User: The target is a membrane protein from Micromonosporaceae, or possibly one domain of it: MKRSLASIALMGATVMLMSACQKTATGPLETRYELTGDAQATVTPSITSVDDSGEPRTVTEEKANVPWSQLLVINQGETVLEATPSKGALACRIVVEKKEVAKVTGASGQKVTCKAGVGE
The starting binder is a nanobody: EVQLVESGGGLVQAGGSLRLSCAASGSTAGSYIQRWYRQAPGKQRELVASINRRGRTYYVDSVKGRFTISRDNAENTLYLQMNSLKPEDTAVYYCWDESGVHHFKVYWGQGTQVTVSS

Predicted structure:
């Protein structure tokens, strides 16, 4: 009995979730942003998100020490933490209401980017 | 430290109006976002309305056209005008303020009860 390889032509679920998941904003959602790495490194952290009205929101520091953290309260929407270390490897982390929702560890000297959706 | 104190809650019949105030004990000139939340019995706290530093407003759909958020920066006071009230608007209403530049701080009021009877 020969087994044939069947191509999976149908990728279920991918498309339909994008259209129906908008829900009433709930809140407040405490969103914590963290950078860890070489204790002697500095970073230029950048947080982007949108506020409740859809206006862009940016929080930046020109030079900060590691470890670094920041807290925002977000009801819903996409948020991004980016940073580049002055040396060594850097890790970024986003935590929403005590749940880690993004974590990236970069190579030495590499920019890290953490992205998450907050709320629904 | 900033304290937020809500007032203006109470019992009102459906179709009535209330104006909530949130007085801050310090300057809100550095506020990035100011919000009203509400929490009905047995439900999660939900956003009602917000106003950002540029004066742009947001309303949840269930209150759009009935509620108006505003502020008076000279008096450090945030307002919520609530018109055409419905029983489903019954909740504890909280004001909320987020301010700072690099290390934001969040302030909550203690809440004021709004009860809408049919």
């Amino acid at each position: 009995m020969k087994r044939s390889l069947a191509s999976i032509a149908l990728m279920g679920a991918t498309v339909m979730l994008m259209s129906a998941c908008q829900k009433t904003a709930t809140g407040p959602l405490e969103t914590r942003y963290e950078l860890t790495g070489d204790a002697q490194a500095t970073v230029t952290p950048s947080i982007t998100s949108v506020d409740d009205s859809g206006e862009p929101r940016t929080v930046t520091e020109e030079k900060a020490n590691v470890p670094w953290s920041q807290l925002l309260v977000i009801n819903q929407g996409e948020t991004v933490l980016e940073a580049t270390p002055s040396k060594g490897a850097l890790a970024c982390r986003i935590v929403v209401e005590k749940k880690e929702v993004a974590k990236v560890t970069g190579a030495s000297g590499q920019k890290v980017t953490c992205k998450a959706g907050v709320g629904e | 430290e900033v304290q937020l104190v809500e007032s203006g809650g109470g019992l009102v019949q459906a179709g009535g109006s209330l104006r909530l105030s949130c007085a801050a004990s310090g300057s809100t000139a550095g506020s990035y976002i100011q919000r009203w939340y509400r929490q009905a019995p047995g439900k999660q706290r939900e956003l009602v309305a917000s106003i950002n530093r540029r004066g742009r407003t947001y309303y949840v759909d269930s209150v759009k056209g009935r509620f108006t958020i505003s502020r008076d920066n000279a008096e450090n006071t945030l307002y919520l005008q609530m018109n055409s009230l419905k029983p489903e608007d019954t909740a504890v209403y909280y004001c909320w303020d987020e301010s700072g530049v690099h290390h934001f701080k969040v302030y909550w009021g203690q809440g004021t009860q709004v009860t809408v009877s049919s």
How does it sit on the target?

Model: The structures are computed, and every verdict on binding is a prediction from a modeled interface, not a measurement. Numbering runs sequentially along each chain, without an antibody scheme.

The nanobody's Arg35, Ser50, Asn52, Arg54, Arg56 and Tyr58 gather around an acidic stretch of the target: Asp51, Asp52 and Glu55. Its Tyr32 and Glu98 meet the target's Arg57, while Trp96 and Phe104 cover the target's Val59, Leu72 and Val73. Framework residues rest against the target's Pro28, Asp52 and Asn75. This design is the template until another improves on it.

User: Asn52 in CDR2 hydrogen-bonds to the target's Asp51 and Glu55. What does N52H do?

Model: It is predicted to be neutral. His52 holds no steady contact, and Arg54 loses its salt bridge to the target's Glu55. New contacts may compensate: Arg56 pairs with the target's Asp51, and Arg35 packs against its Asp52.

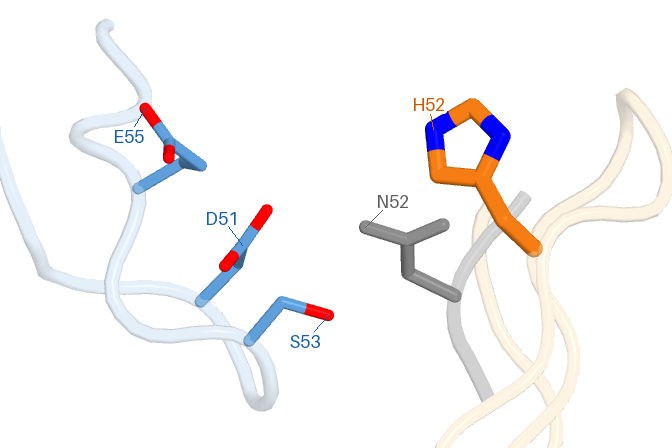
N52H near Asp51, Ser53 and Glu55, with the old side chain gray, the new one orange and target residues blue. In every panel, a dashed line is a polar contact in that particular model; the text counts only contacts that most of the models share.

User: And H103N? His103 in CDR3 only grazes the target's Glu61 and Gln70.

Model: The prediction is neutral here too. Asn103 just brushes Gln70, so this position seems to contribute little in this template.

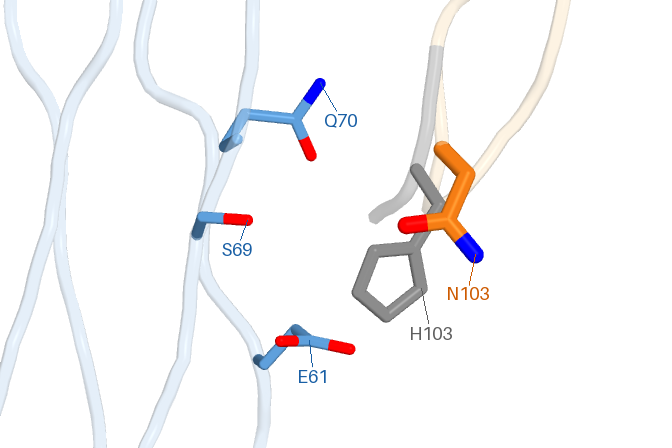
H103N beside the target's Glu61, Ser69 and Gln70.

User: Ser50 in CDR2 sits against the target's Asp52 and hydrogen-bonds to it. How does S50K fare?

Model: It is predicted to be strongly deleterious, and no reliable pose emerges. Lysine complements the charge of aspartate, but is probably too long for a space that serine fills at close range.

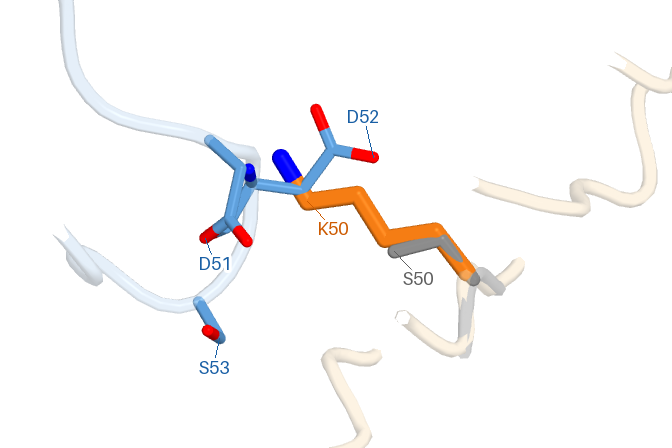
S50K laid onto the template's pose, near the target's Asp51, Asp52 and Ser53.

User: Arg35 in CDR1 forms a salt bridge with the target's Asp52 and a hydrogen bond to its Val73 backbone. What about R35M?

Model: That mutation is predicted to be deleterious, leaving the pose uncertain. Methionine is long but has neither a charge nor a side-chain donor, so it presumably cannot tie those two parts of the target together.

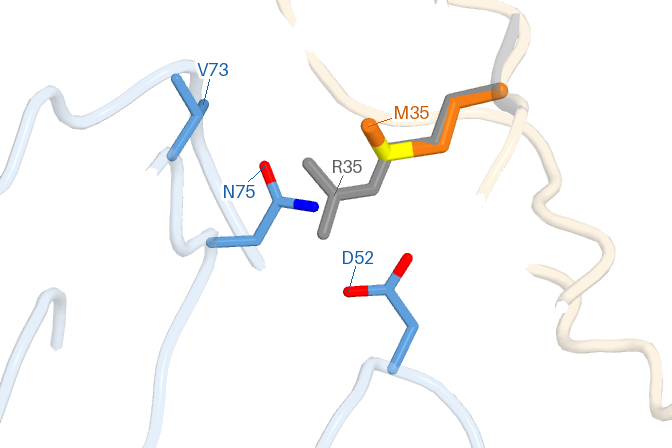
R35M on the template's pose, with the target's Asp52, Val73 and Asn75.

User: What if N52T replaces the asparagine that bonds to the target's Asp51 and Glu55?

Model: The predicted effect is deleterious, with no dependable pose. Histidine is tolerated without those bonds, so their loss is not the whole explanation. Threonine's short, branched shape may suit the site less well.

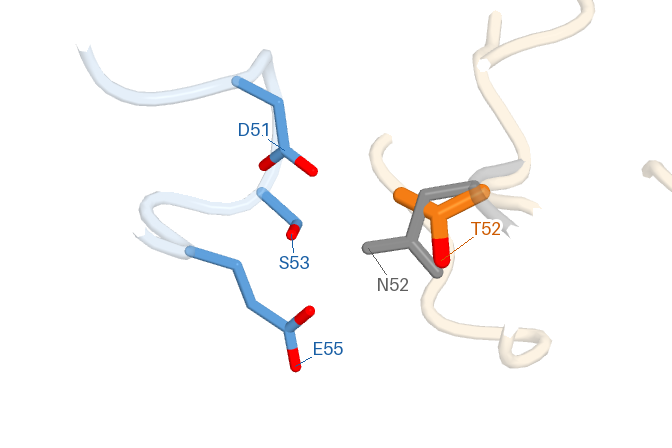
N52T on the template's pose, near the target's Asp51, Ser53 and Glu55.

User: R35L/R56H/E98L changes residues in all three CDRs, which form salt bridges with the target's Asp52, Glu55 and Arg57, respectively. What happens?

Model: Together they are predicted to be deleterious, and the model cannot place the binder confidently. Lost charge pairing is a plausible cause, though no single mutation can be blamed.

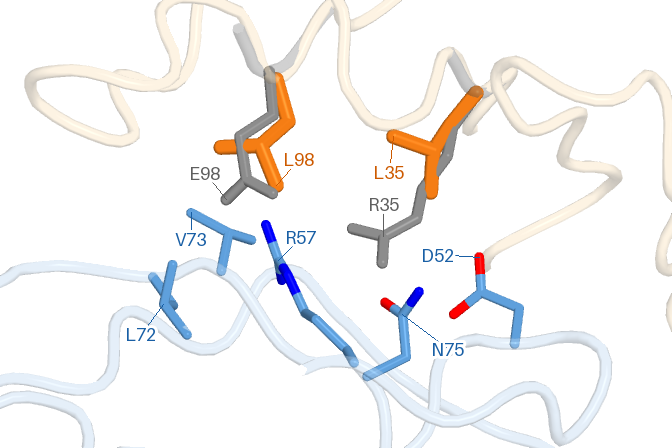
E98L and R35L on the template's pose, among the target's Asp52, Arg57, Leu72, Val73 and Asn75.

User: Does H103E matter, given the histidine's faint contact with the target's Glu61 and Gln70?

Model: It is predicted to be neutral. Glu103 skims the same residues, probably too distantly for its charge to count.

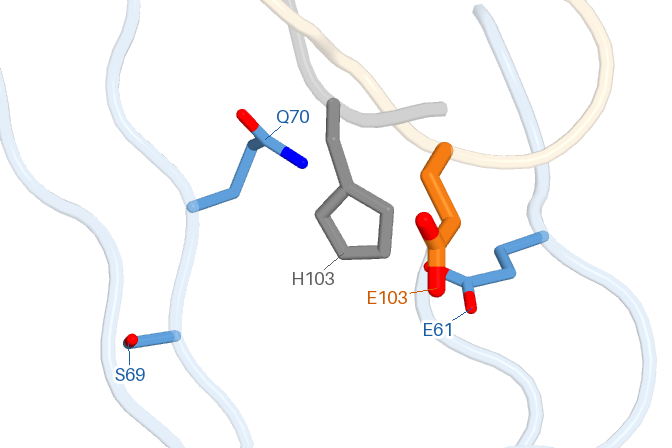
H103E beside the target's Glu61, Ser69 and Gln70.

User: Trp96 in CDR3 leans on the target's Val73. What comes of W96S?

Model: This one is predicted to be beneficial and becomes the template. Ser96 has no lasting contact, but Tyr32 now packs against and hydrogen-bonds to the target's Asp51, and Phe104 reaches its Glu61. Removing the bulky ring may let the binder settle differently.

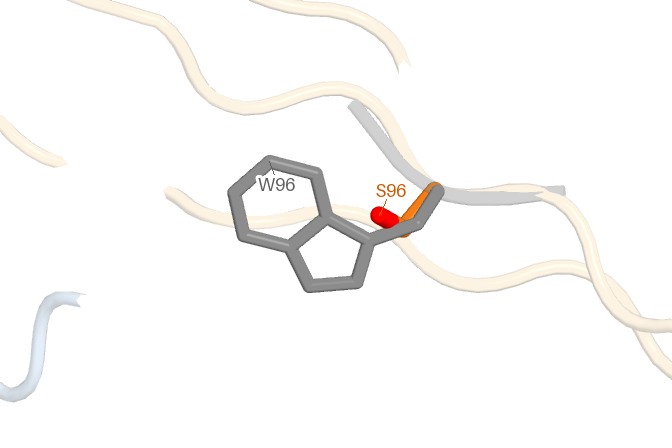
W96S, with the old binder laid onto the new pose and no target residue close enough to draw.

User: What about R35T/Y58L/G100D? Arg35 holds the target's Asp52 and Val73, Tyr58 in CDR2 lies against its Pro28 and Asp52, and Gly100 in CDR3 grazes its Arg57 and Val59.

Model: The combination is predicted to be strongly deleterious and yields no trustworthy pose. Losing Arg35 is a likely contributor, given R35M, but the other mutations may add to the damage.

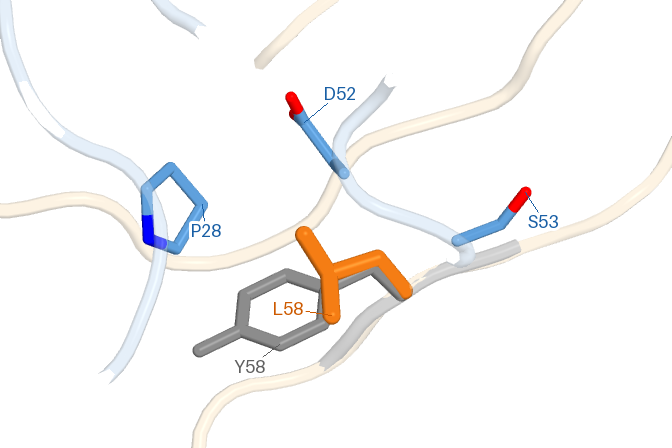
Y58L on the template's pose, near the target's Pro28, Asp52 and Ser53.

User: Lys105 in CDR3 hardly reaches the target's Gln70. Does K105R change anything?

Model: It is predicted to be beneficial, so the template now carries W96S/K105R. Arg105 itself makes no steady contact. Framework Arg45 gains a backbone-to-backbone hydrogen bond with the target's Gly27 and packs on its Pro28, while His102 meets its Glu61. Phe104 leaves the target's Ile47, Glu61 and Trp68. The effect looks indirect, and these exchanges do not clearly explain it.

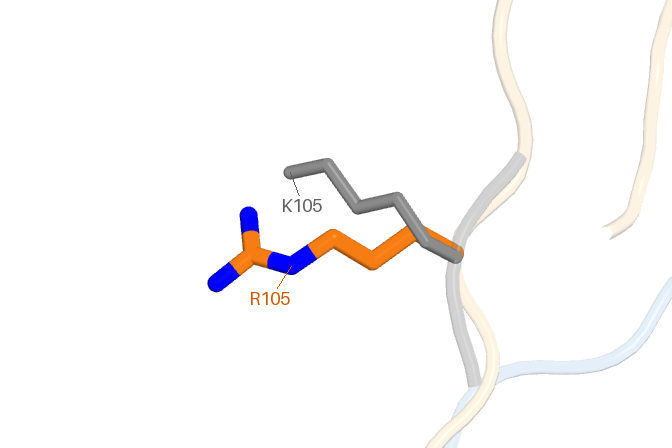
K105R, with the old binder laid onto the new pose and no target residue within drawing range.

User: Val106 in CDR3 packs against the target's Val73. How does V106R do?

Model: A strongly deleterious effect is predicted, with no convincing pose. In this template, a long, charged side chain may be a poor substitute for a compact hydrophobic contact.

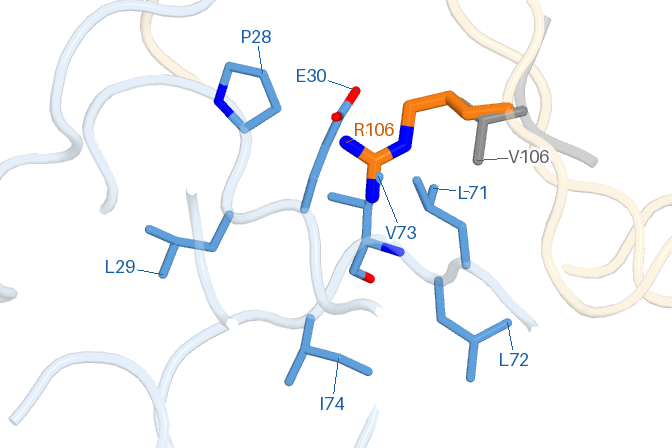
V106R on the template's pose, with the target's Pro28, Leu29, Glu30 and Leu71 through Ile74.

User: And I33L/S96W/V106R? Ile33 in CDR1 packs against the target's Asp52, Ser96 has no steady partner, and Val106 rests on the target's Val73.

Model: This design is predicted to be beneficial and becomes the template, keeping Arg105. Leu33 only brushes the target's Asp52, and the restored Trp96 covers its Val73. Arg106 packs against the target's Leu71 and Val73 and hydrogen-bonds to the Leu71 backbone, while His103 bonds to the backbone of its Ser69. Tyr32 loses its bond to the target's Asp51, and Arg45 lets go of its Gly27 and Pro28.

Since V106R alone is predicted to be harmful, the arginine apparently depends on its surroundings. Trp96 may support it, as both touch Val73, but nothing separates that from an effect of Leu33.

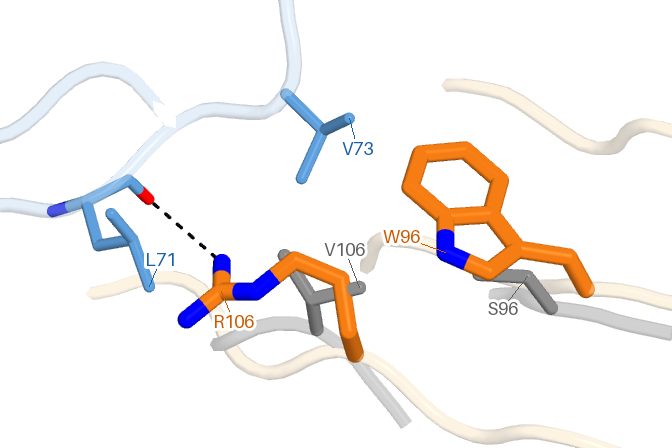
V106R and S96W beside the target's Leu71 and Val73.

User: Glu98 now pairs with the target's Arg57, packs on its Leu72 and bonds to its Val73 backbone. What does E98R do?

Model: The charge reversal is predicted to be strongly deleterious, and the pose becomes unreliable. Arginine would face the target's Arg57, probably turning attraction into repulsion.

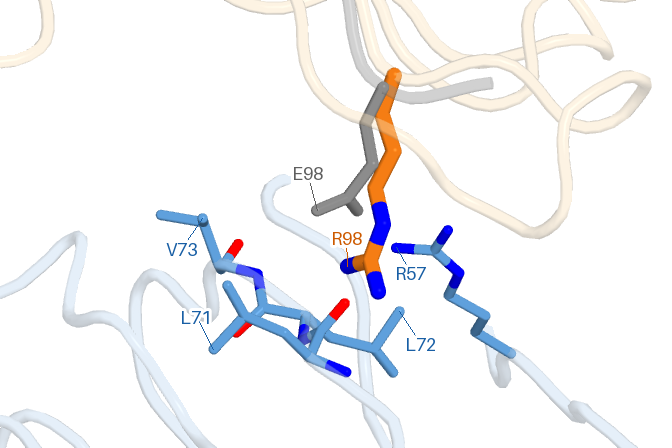
E98R on the template's pose, with the target's Arg57, Leu71, Leu72 and Val73.

User: In this template, His103 lies against the target's Trp68 and bonds to its Ser69 backbone. What about H103L?

Model: It is predicted to be deleterious. Leu103 packs on the target's Val59 instead. Glu98 loses its contacts with the target's Leu72 and Val73, and His102 its bond to the Thr60 backbone. Position 103 accepts other polar residues when loosely engaged, but here its hydrogen bond may help position the loop, and leucine's side chain cannot supply one.

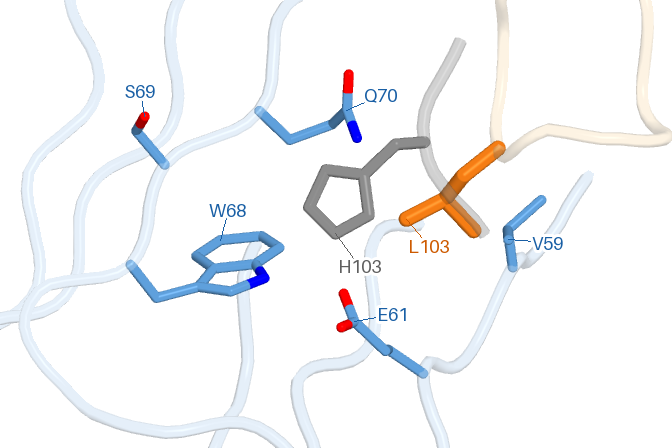
H103L among the target's Val59, Glu61, Trp68, Ser69 and Gln70.

User: Asn52 still bonds to the target's Asp51 and Glu55. How does N52S fare?

Model: Serine is predicted to be strongly deleterious, with no well-defined pose. Taken with threonine and histidine on the starting template, this suggests that a short hydroxyl side chain fills the site less well than a longer polar one.

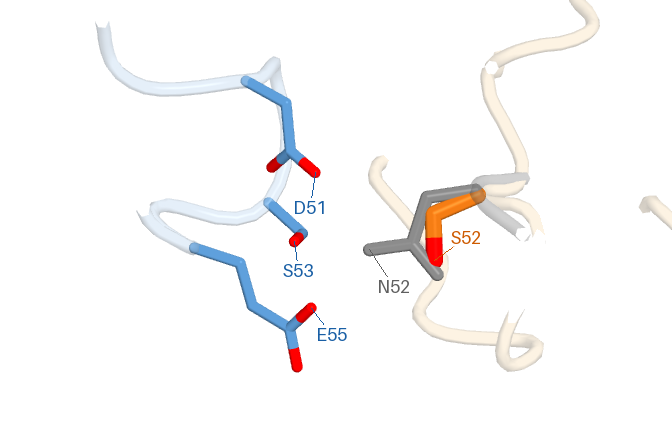
N52S on the template's pose, near the target's Asp51, Ser53 and Glu55.

User: What about R54P/W96R/R106K? Arg54 in CDR2 forms a salt bridge with the target's Glu55, Trp96 covers its Val73, and Arg106 holds its Leu71 and Val73.

Model: The set is predicted to be strongly deleterious, and the binder shifts. Pro54 has no stable contact, Arg96 still packs on the target's Val73, and Lys106 merely grazes its Glu30. Tyr32, Leu33 and Gly100 gain contacts with the target's Val59, Asp51 and Gln70, respectively, while Glu98, His102 and His103 lose contacts with its Leu72, Thr60 and Ser69. Weakening the CDR2 and CDR3 attachments together probably explains the result, though each mutation's share is unknown.

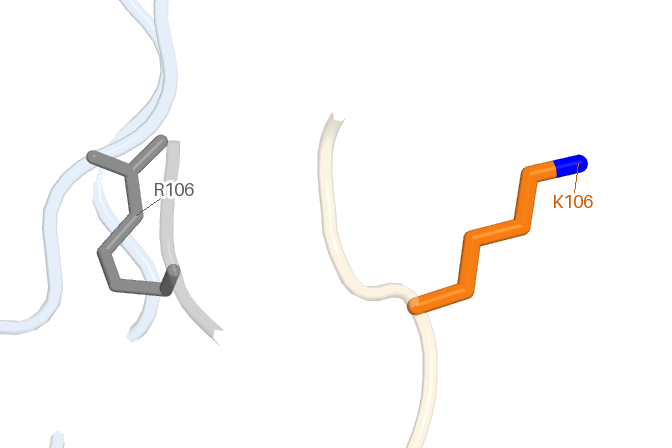
R106K, with the old binder laid onto the new pose and no target residue near enough to show.

User: Which design is best overall?

Model: The template carrying I33L/K105R/V106R, with Trp96 restored. It has a confidently modeled interface and is predicted to bind far better than the start.

Its sequence is: EVQLVESGGGLVQAGGSLRLSCAASGSTAGSYLQRWYRQAPGKQRELVASINRRGRTYYVDSVKGRFTISRDNAENTLYLQMNSLKPEDTAVYYCWDESGVHHFRRYWGQGTQVTVSS

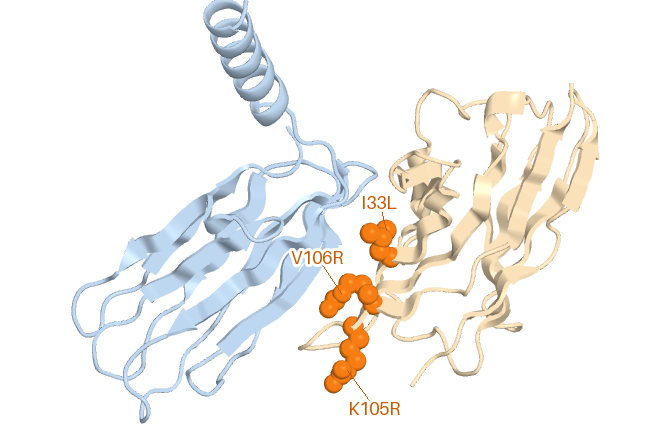
The final complex, with the target pale blue, the binder pale orange and side chains that differ from the start as orange spheres.

User: So what does this target want from a binder?

Model: At the target's acidic stretch, the predictions favor Arg35 and a small Ser50 against Asp52, and asparagine at binder position 52, where histidine is also tolerated. Arg54 and Arg56 pair with the target's Glu55, although neither is tested alone. The target's Arg57 calls for an acidic partner at position 98.

Along the target's strand from Trp68 to Val73, the predictions favor a CDR3 that combines packing with hydrogen bonds to the backbone, through Glu98, His103 and Arg106, with Trp96 and Phe104 covering hydrophobic residues. Arginine is preferred to lysine at 105, apparently indirectly.

They disfavor losing Arg35, lysine at 50, serine or threonine at 52, arginine at 98 and leucine at an engaged position 103. Arginine at 106 is favored only in company with Leu33 and Trp96, so those positions are best judged together.